# Side-chain replacements in a nanobody against a barstar domain-containing protein

A surface made of glycine-rich loops and acidic side chains poses a chemical problem: a binder must displace water from exposed backbone and carboxylates, with only a few nonpolar groups to bury in return. Such is the site on this target, a barstar (barnase inhibitor) domain-containing protein from Streptomyces.

Target sequence: MPKKTPPTELVVDLRGRSFDTLDEFWDAVAGPLGLPEGFGRNPDALRDTLQAGGVSEVVDSYDVIVVHADKRGIFASRDHETRALRTAFAGRRSQLLAHPLS

Starting nanobody: EVQLVESGGGVVQPGGSLRLSCAASGFSISLGTMYWYRQAAGIERELIASITRRGNTYYVDSVKGRFTISRDNSENTMYLQMNSLRAEDTGLYYCAAFEYYDVDGSVYPGKTYWGQGTLVTVSS

Here is the predicted structure of the unmutated complex.
Amino acid sequence: MPKKTPPTELVVDLRGRSFDTLDEFWDAVAGPLGLPEGFGRNPDALRDTLQAGGVSEVVDSYDVIVVHADKRGIFASRDHETRALRTAFAGRRSQLLAHPLS
Amino acid sequence: EVQLVESGGGVVQPGGSLRLSCAASGFSISLGTMYWYRQAAGIERELIASITRRGNTYYVDSVKGRFTISRDNSENTMYLQMNSLRAEDTGLYYCAAFEYYDVDGSVYPGKTYWGQGTLVTVSS
């Protein structure tokens, strides 16, 4: 019997919020992404979770992870850590969409 | 009642090996993700390894290549094989089990169950 499973998508919508630090971003996504307590709060750990799997059953149970944010705070920054965060989502299984403000 | 009981901790010289066990009761490990955490003195406990029900594994960089997580569903027990131990591996090692549930299209973590910990001391 052929498998007929449409791609599943987990949408985390953070628009309307501003994040001035990466810690604030981690606090906002930990629940929706099902991240375990005490997991590394850094872009490399997030990339591993999103792309390699094995950390969160929430992330592992969806084909694609999509995060929406406003282009403000850390998502308007060009520093190294913010770029690493954006890169962590730039894979086959995830997207980060930083929406321009009106 | 869910119980997670760690064992296998002890004192070992640098370069040595230990195998930790986590025996579960009241929860079938075949149905969830199992985790090992480590807590050094004065530090929040940190996730170091995990294994999903399908056998996918994760390791933090500091233990990758030295530690191996595994599970035996028939004995309802998870293991952590620790090789090439270093002084910085000293700490209290906890196992944890993680539930999930679905609410309005979002998947949330449920209860987290913790063991009591087993002490590993690597003395130089």
């Amino acid at each position: 019997m052929p498998k007929k499973t449409p791609p599943t998508e987990l949408v985390v919508d953070l628009r309307g919020r501003s994040f001035d630090t990466l810690d604030e971003f981690w606090d906002a996504v930990a629940g929706p992404l099902g991240l375990p307590e005490g997991f590394g709060r850094n872009p490399d750990a997030l990339r591993d979770t999103l792309q390699a799997g094995g950390v969160s059953e929430v992330v592992d149970s969806y084909d694609v992870i999509v995060v929406h944010a406003d282009k403000r705070g850390i998502f308007a920054s060009r520093d190294h850590e913010t770029r690493a965060l954006r890169t962590a989502f730039a894979g086959r299984r995830s997207q980060l969409l930083a929406h321009p403000l009106s | 009642e869910v119980q997670l009981v760690e064992s296998g901790g002890g004192v070992v010289q640098p370069g040595g090996s230990l195998r930790l066990s986590c025996a579960a009761s009241g929860f079938s490990i075949s149905l969830g993700t199992m985790y090992w955490y480590r807590q050094a003195a004065g530090i929040e406990r940190e996730l170091i390894a995990s294994i999903t029900r399908r056998g996918n594994t994760y390791y933090v960089d500091s233990v990758k290549g030295r530690f191996t997580i595994s599970r035996d569903n028939s004995e309802n027990t998870m293991y952590l094989q620790m090789n090439s131990l270093r002084a910085e591996d000293t700490g209290l090692y906890y196992c944890a089990a993680f539930e999930y549930y679905d609410v309005d299209g979002s998947v949330y973590p449920g209860k987290t169950y913790w063991g009591q910990g087993t002490l590993v001391t690597v003395s130089s």

All structures and binding changes here are computed from modelled interfaces, and none is measured. Each mutant is made from, and compared with, the best design so far, called the incumbent. Numbering runs sequentially along each chain and follows no antibody scheme. Residues are the nanobody's unless assigned to the target.

## 1. F98L

The CDR3 replacement F98L is predicted to bind better and becomes the incumbent. Phenylalanine rests against target P36, whereas leucine only grazes target G34, and Y100 loses its hydrogen bond to that glycine's backbone. A smaller, flexible side chain may fit more easily beside this loop, but the contacts alone do not explain the gain.

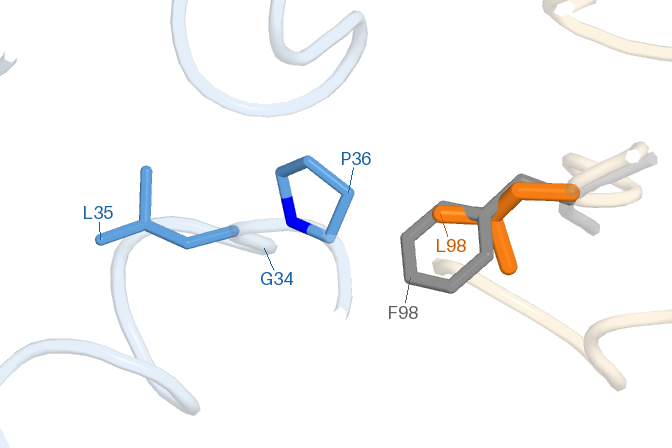
F98L beside target G34, L35 and P36, with the old side chain gray, the new one orange and target residues blue. Here and below, any dashes link polar atoms that lie close in one sampled model; the text counts only contacts that most of the models share.

## 2. N56H

N56H, in CDR2, leaves predicted binding about the same and is not kept. Asparagine lightly contacts target G54 and D60. Histidine lies against target G53 and G54 and hydrogen-bonds to the backbone of target A52, contacts that may only repay the cost of removing water from the ring.

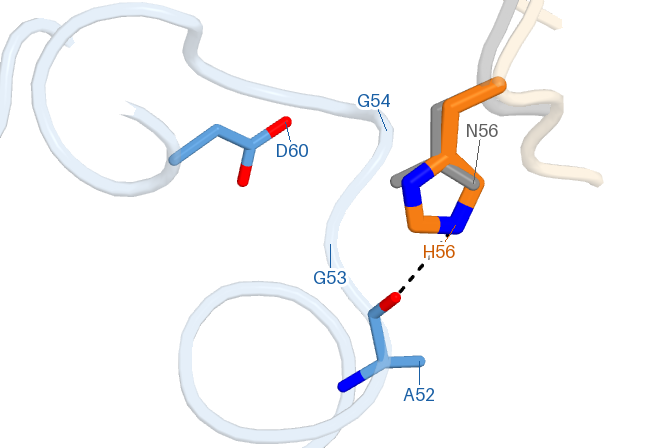
N56H with target A52, G53, G54 and D60.

## 3. Y35K and V107K

With Y35K and V107K, the nanobody is predicted to bind far worse. In the incumbent, Y35 of CDR1 covers target P36 and hydrogen-bonds to the backbone of target V55, while V107 of CDR3 meets target E57 and S61. The mutant cannot be placed reliably. Burying lysine charges is plausibly costly even on an acidic target, though neither replacement is isolated.

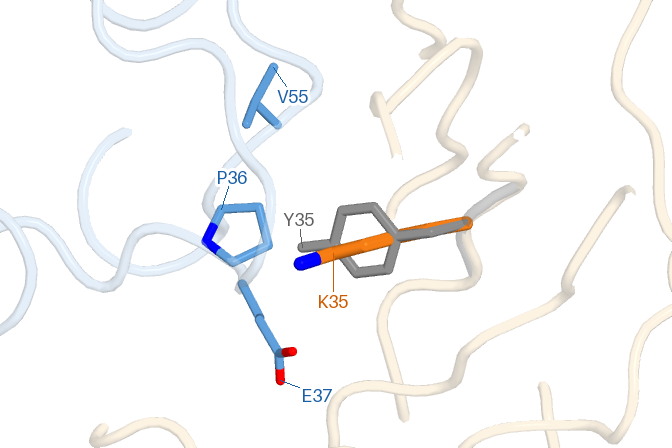
Y35K laid onto the incumbent's pose, with target P36, E37 and V55.

## 4. G32A and K111D

Combining G32A and K111D makes no appreciable difference to predicted binding, so the incumbent stays. Position 32 in CDR1 gives up a faint contact with target E57, and Y100 regains its bond to the backbone of target G34. Position 111 in CDR3 has no lasting target contact with either charge, which probably explains why the reversal is tolerated.

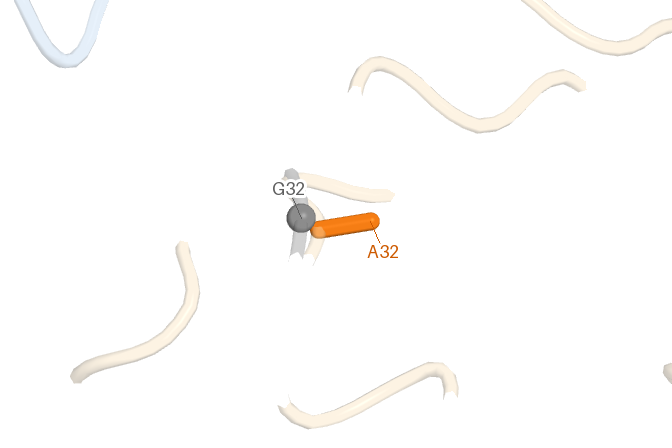
G32A, with no target residue near enough to be drawn.

## 5. T33K, T57Y and S106L

The mutant carrying T33K, T57Y and S106L is predicted to bind far worse. Beforehand, T33 in CDR1 hydrogen-bonds to target E57, T57 in CDR2 skims target G53 and G54, and S106 in CDR3 just reaches target Y62. No dependable pose emerges afterward. Lysine may be too long to replace the threonine hydroxyl, but all three side chains grow and any could crowd the interface.

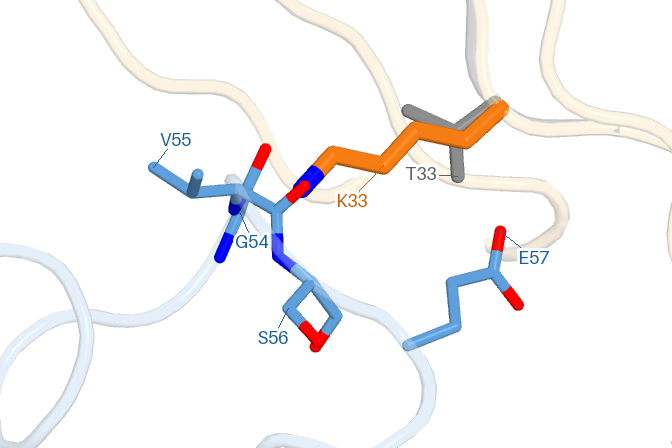
T33K superimposed on the incumbent's pose, with target G54, V55, S56 and E57.

## 6. Y35F, S50D and R54A

Far worse binding is predicted for Y35F, S50D and R54A together. Y35 and the CDR2 residue S50 hydrogen-bond to the target backbone at V55 and G54, respectively, while R54 has no persistent partner. The mutant's placement is uncertain. Removing both hydroxyls and adding negative charge near an acidic surface could each contribute.

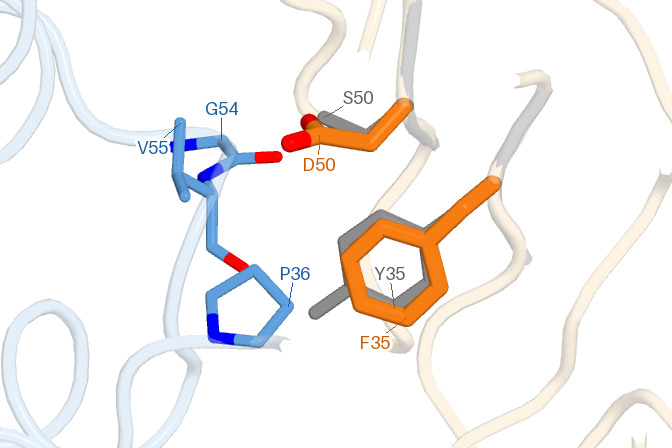
Y35F and S50D laid onto the incumbent's pose, with target P36, G54 and V55.

## 7. P109Y

P109Y, in CDR3, is predicted to bind worse. Proline sits against target V58, whereas tyrosine reaches target G31. T33, T52 and V107 all lose contacts with target E57, although N56 gains a hydrogen bond to target D60. Exchanging a rigid proline for a bulky aromatic may reshape the loop and loosen the fit around the glutamate.

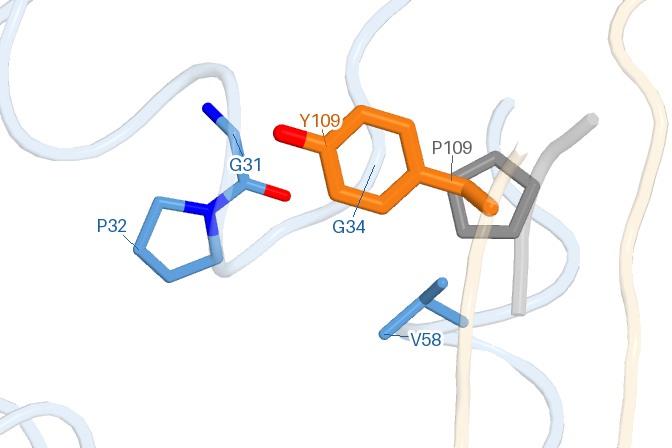
P109Y with target G31, P32, G34 and V58.

## 8. V107R

The V107R mutant is predicted to bind worse. Valine contacts target E57 and S61; arginine forms a salt bridge with the glutamate but leaves the serine, and P109 parts from target V58. The new ion pair apparently does not repay the cost of fitting a long, strongly hydrated side chain here.

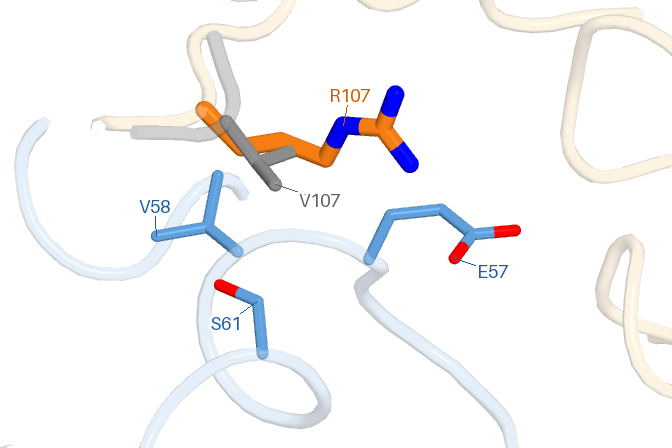
V107R with target E57, V58 and S61.

## 9. R53N and Y100R

Pairing R53N with Y100R gives a mutant predicted to bind far worse. In the incumbent, R53 of CDR2 holds target E57 through a salt bridge and a backbone hydrogen bond. Y100 of CDR3 bonds to that glutamate's backbone and lies against it and target V58. The mutant has no trustworthy pose; loss of the ion pair, the aromatic ring or both may be responsible.

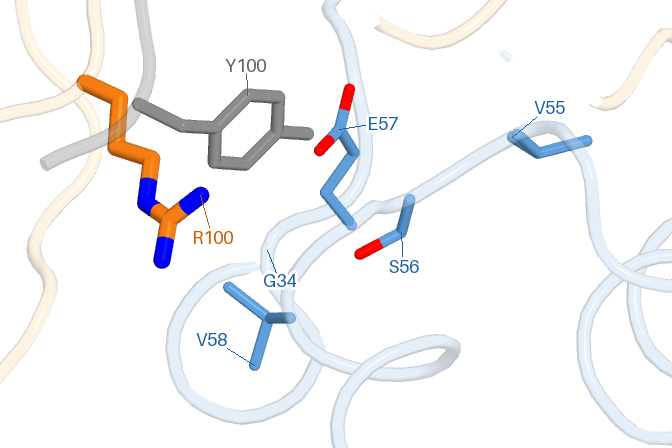
Y100R overlaid on the incumbent's pose, with target G34, E57 and V58 among the residues drawn.

## 10. S28A, G32A and D102E

S28A, G32A and D102E leave predicted binding essentially level and are not adopted. None of the new side chains, in CDR1 or CDR3, engages the target steadily. Elsewhere, N56 and Y100 gain bonds to the target backbone at A52 and G34, respectively, while P109 loses target V58, with no evident net effect.

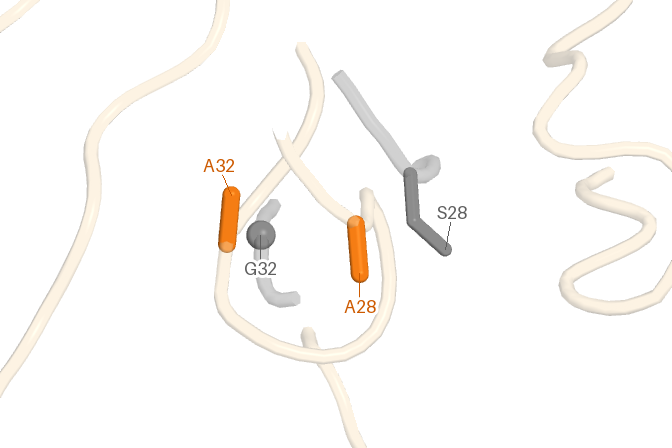
G32A and S28A, with no target residue close enough to show.

## 11. L98Q

Predicted binding is about unchanged by L98Q, and leucine stays. Glutamine drops the slight contact with target G34. Y58 gains contact with target F39, while T33 loses its bond to target E57 and P109 leaves target V58. These changes may offset one another, and neither lost contact appears indispensable.

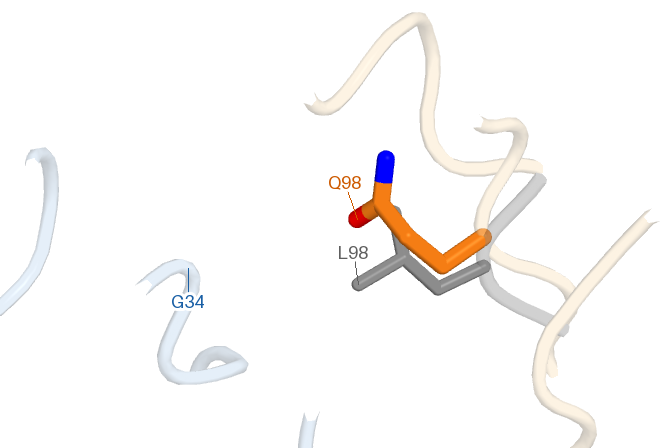
L98Q beside target G34.

## 12. Y35W

Y35W alone is predicted to bind far worse. Tyrosine combines a ring against target P36 with a hydrogen bond to the backbone of target V55, and with tryptophan no convincing complex is obtained. The larger indole probably cannot reproduce that geometry. Lysine and phenylalanine, tried alongside other replacements, also lack the phenol group.

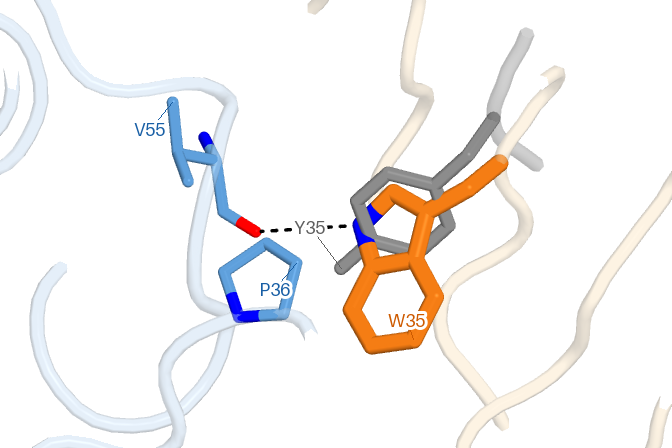
Y35W laid onto the incumbent's pose, with target P36 and V55.

## 13. N56I

N56I is predicted to bind about as well as the incumbent, which remains. Isoleucine settles against target G54, where asparagine makes only glancing contact. Taken with the histidine result, this suggests a tolerant position where closer packing earns little.

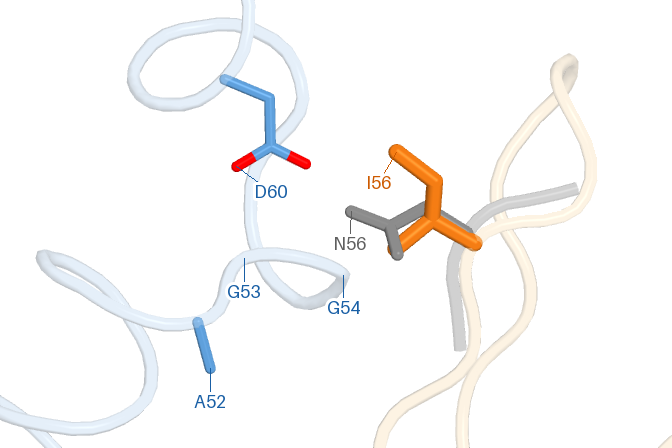
N56I with target A52, G53, G54 and D60.

## 14. Y100H

Y100H is predicted to bind better and joins F98L in the incumbent. Histidine still lies against target E57 but gives up the backbone bond and the contact with target V58; V107 also leaves target E57. Meanwhile Y58 in CDR2 gains contact with target F39 and a hydrogen bond to target D48. The smaller ring may let that part of the interface seat more closely.

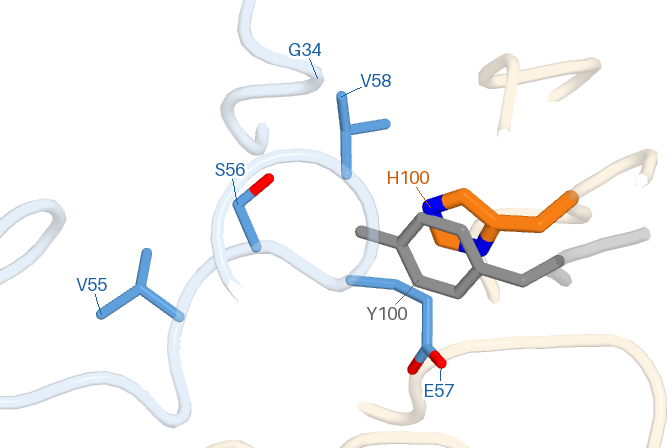
Y100H with target G34, V55, S56, E57 and V58.

## 15. G32A and S106R

Together, G32A and S106R are predicted to bind better, and both are carried forward. Position 32 has no stable target contact before or after. Arginine lies against target Y62, which serine scarcely reaches. A long cationic side chain suits an aromatic neighbor, a plausible source of the gain, although neither replacement is tested alone.

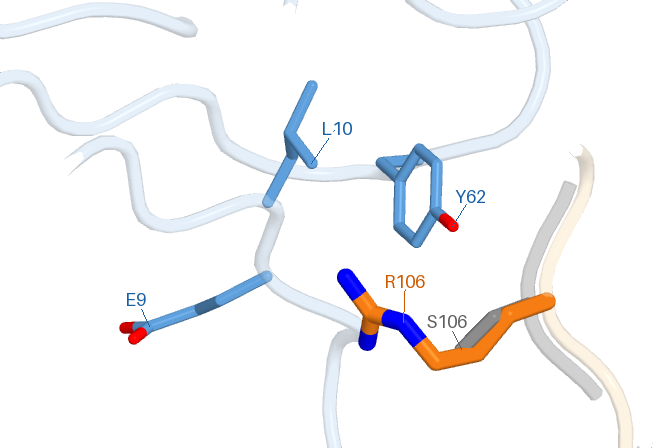
S106R with target E9, L10 and Y62.

## 16. H100Y, R106I and T112E

The combination of H100Y, R106I and T112E is predicted to bind better and takes over as incumbent. The restored Y100 hydrogen-bonds to the target backbone at G34 and E57 and lies along target S56, E57 and V58. I106 only brushes target Y62. In CDR3, E112 reaches target P36 and E37 and bonds to the latter's backbone despite their like charges, whereas threonine has no steady contact.

The pose also shifts. Y35 and framework L47 close onto target V55, and L98 meets target P36, while framework Y37 releases target E37 and L47 leaves target F39. The gain may reflect this new fit and cannot be assigned to any single replacement.

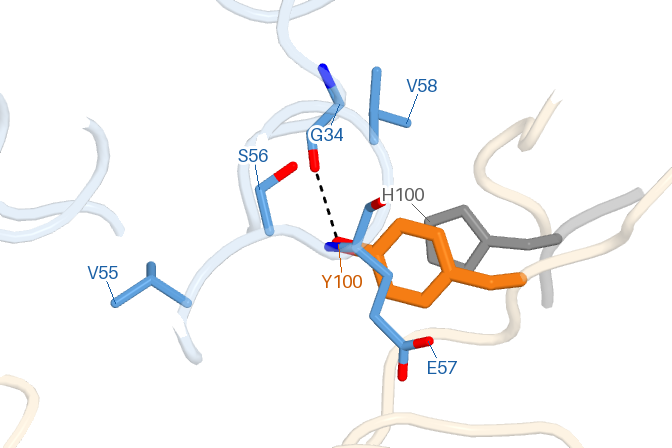
H100Y with target G34, V55, S56, E57 and V58.

## 17. D104S and P109D

With D104S and P109D, both in CDR3, predicted binding is far worse and the incumbent stands. D104 makes marginal contact with target K4, and P109 now rests on target G34; the mutant cannot be positioned with confidence. Losing proline may loosen the loop, consistent with P109Y, but the two replacements are not separated.

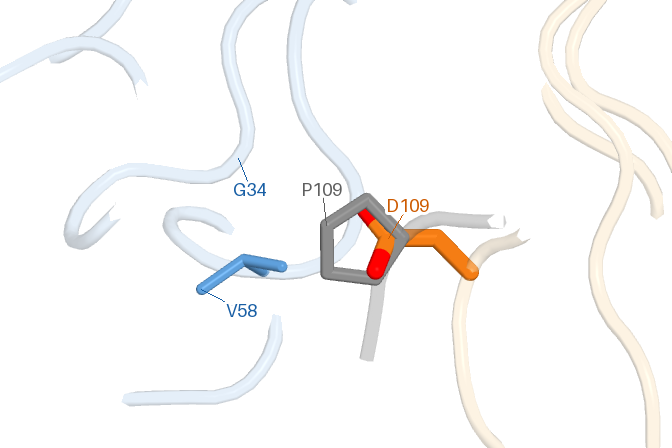
P109D laid onto the incumbent's pose, with target G34 and V58.

## The resulting design and what the site favors

Mutant 16 is the best design overall and is predicted to bind far better than the start. It differs by G32A, F98L, S106I and T112E, and its interface is modelled with confidence.

Final nanobody: EVQLVESGGGVVQPGGSLRLSCAASGFSISLATMYWYRQAAGIERELIASITRRGNTYYVDSVKGRFTISRDNSENTMYLQMNSLRAEDTGLYYCAALEYYDVDGIVYPGKEYWGQGTLVTVSS

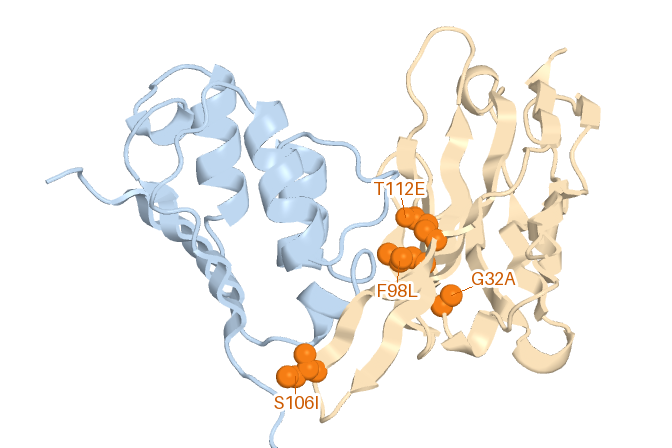
The whole final complex, with the target pale blue, the binder pale orange and side chains that differ from the start as orange spheres.

The predictions favor a binder that offers hydroxyl groups to the target's exposed backbone and covers its small nonpolar patches. Tyrosine at 35, against target P36 and V55, is the clearest preference. S50 bonds to the backbone of target G54, and Y58 spans target D48, G54 and V55. Target E57 is surrounded by T33, T52, the positive charge of R53 and a ring at 100, where histidine beats tyrosine in isolation although the best design has tyrosine.

In CDR3, the predictions favor leucine over phenylalanine at 98, compact valine at 107 and proline at 109, with E112 and framework W114 engaging the target loop around E37. They disfavor tryptophan at 35, tyrosine at 109 and new charges within the closely fitted center. Even on this acidic surface, an added salt bridge can come with weaker predicted binding.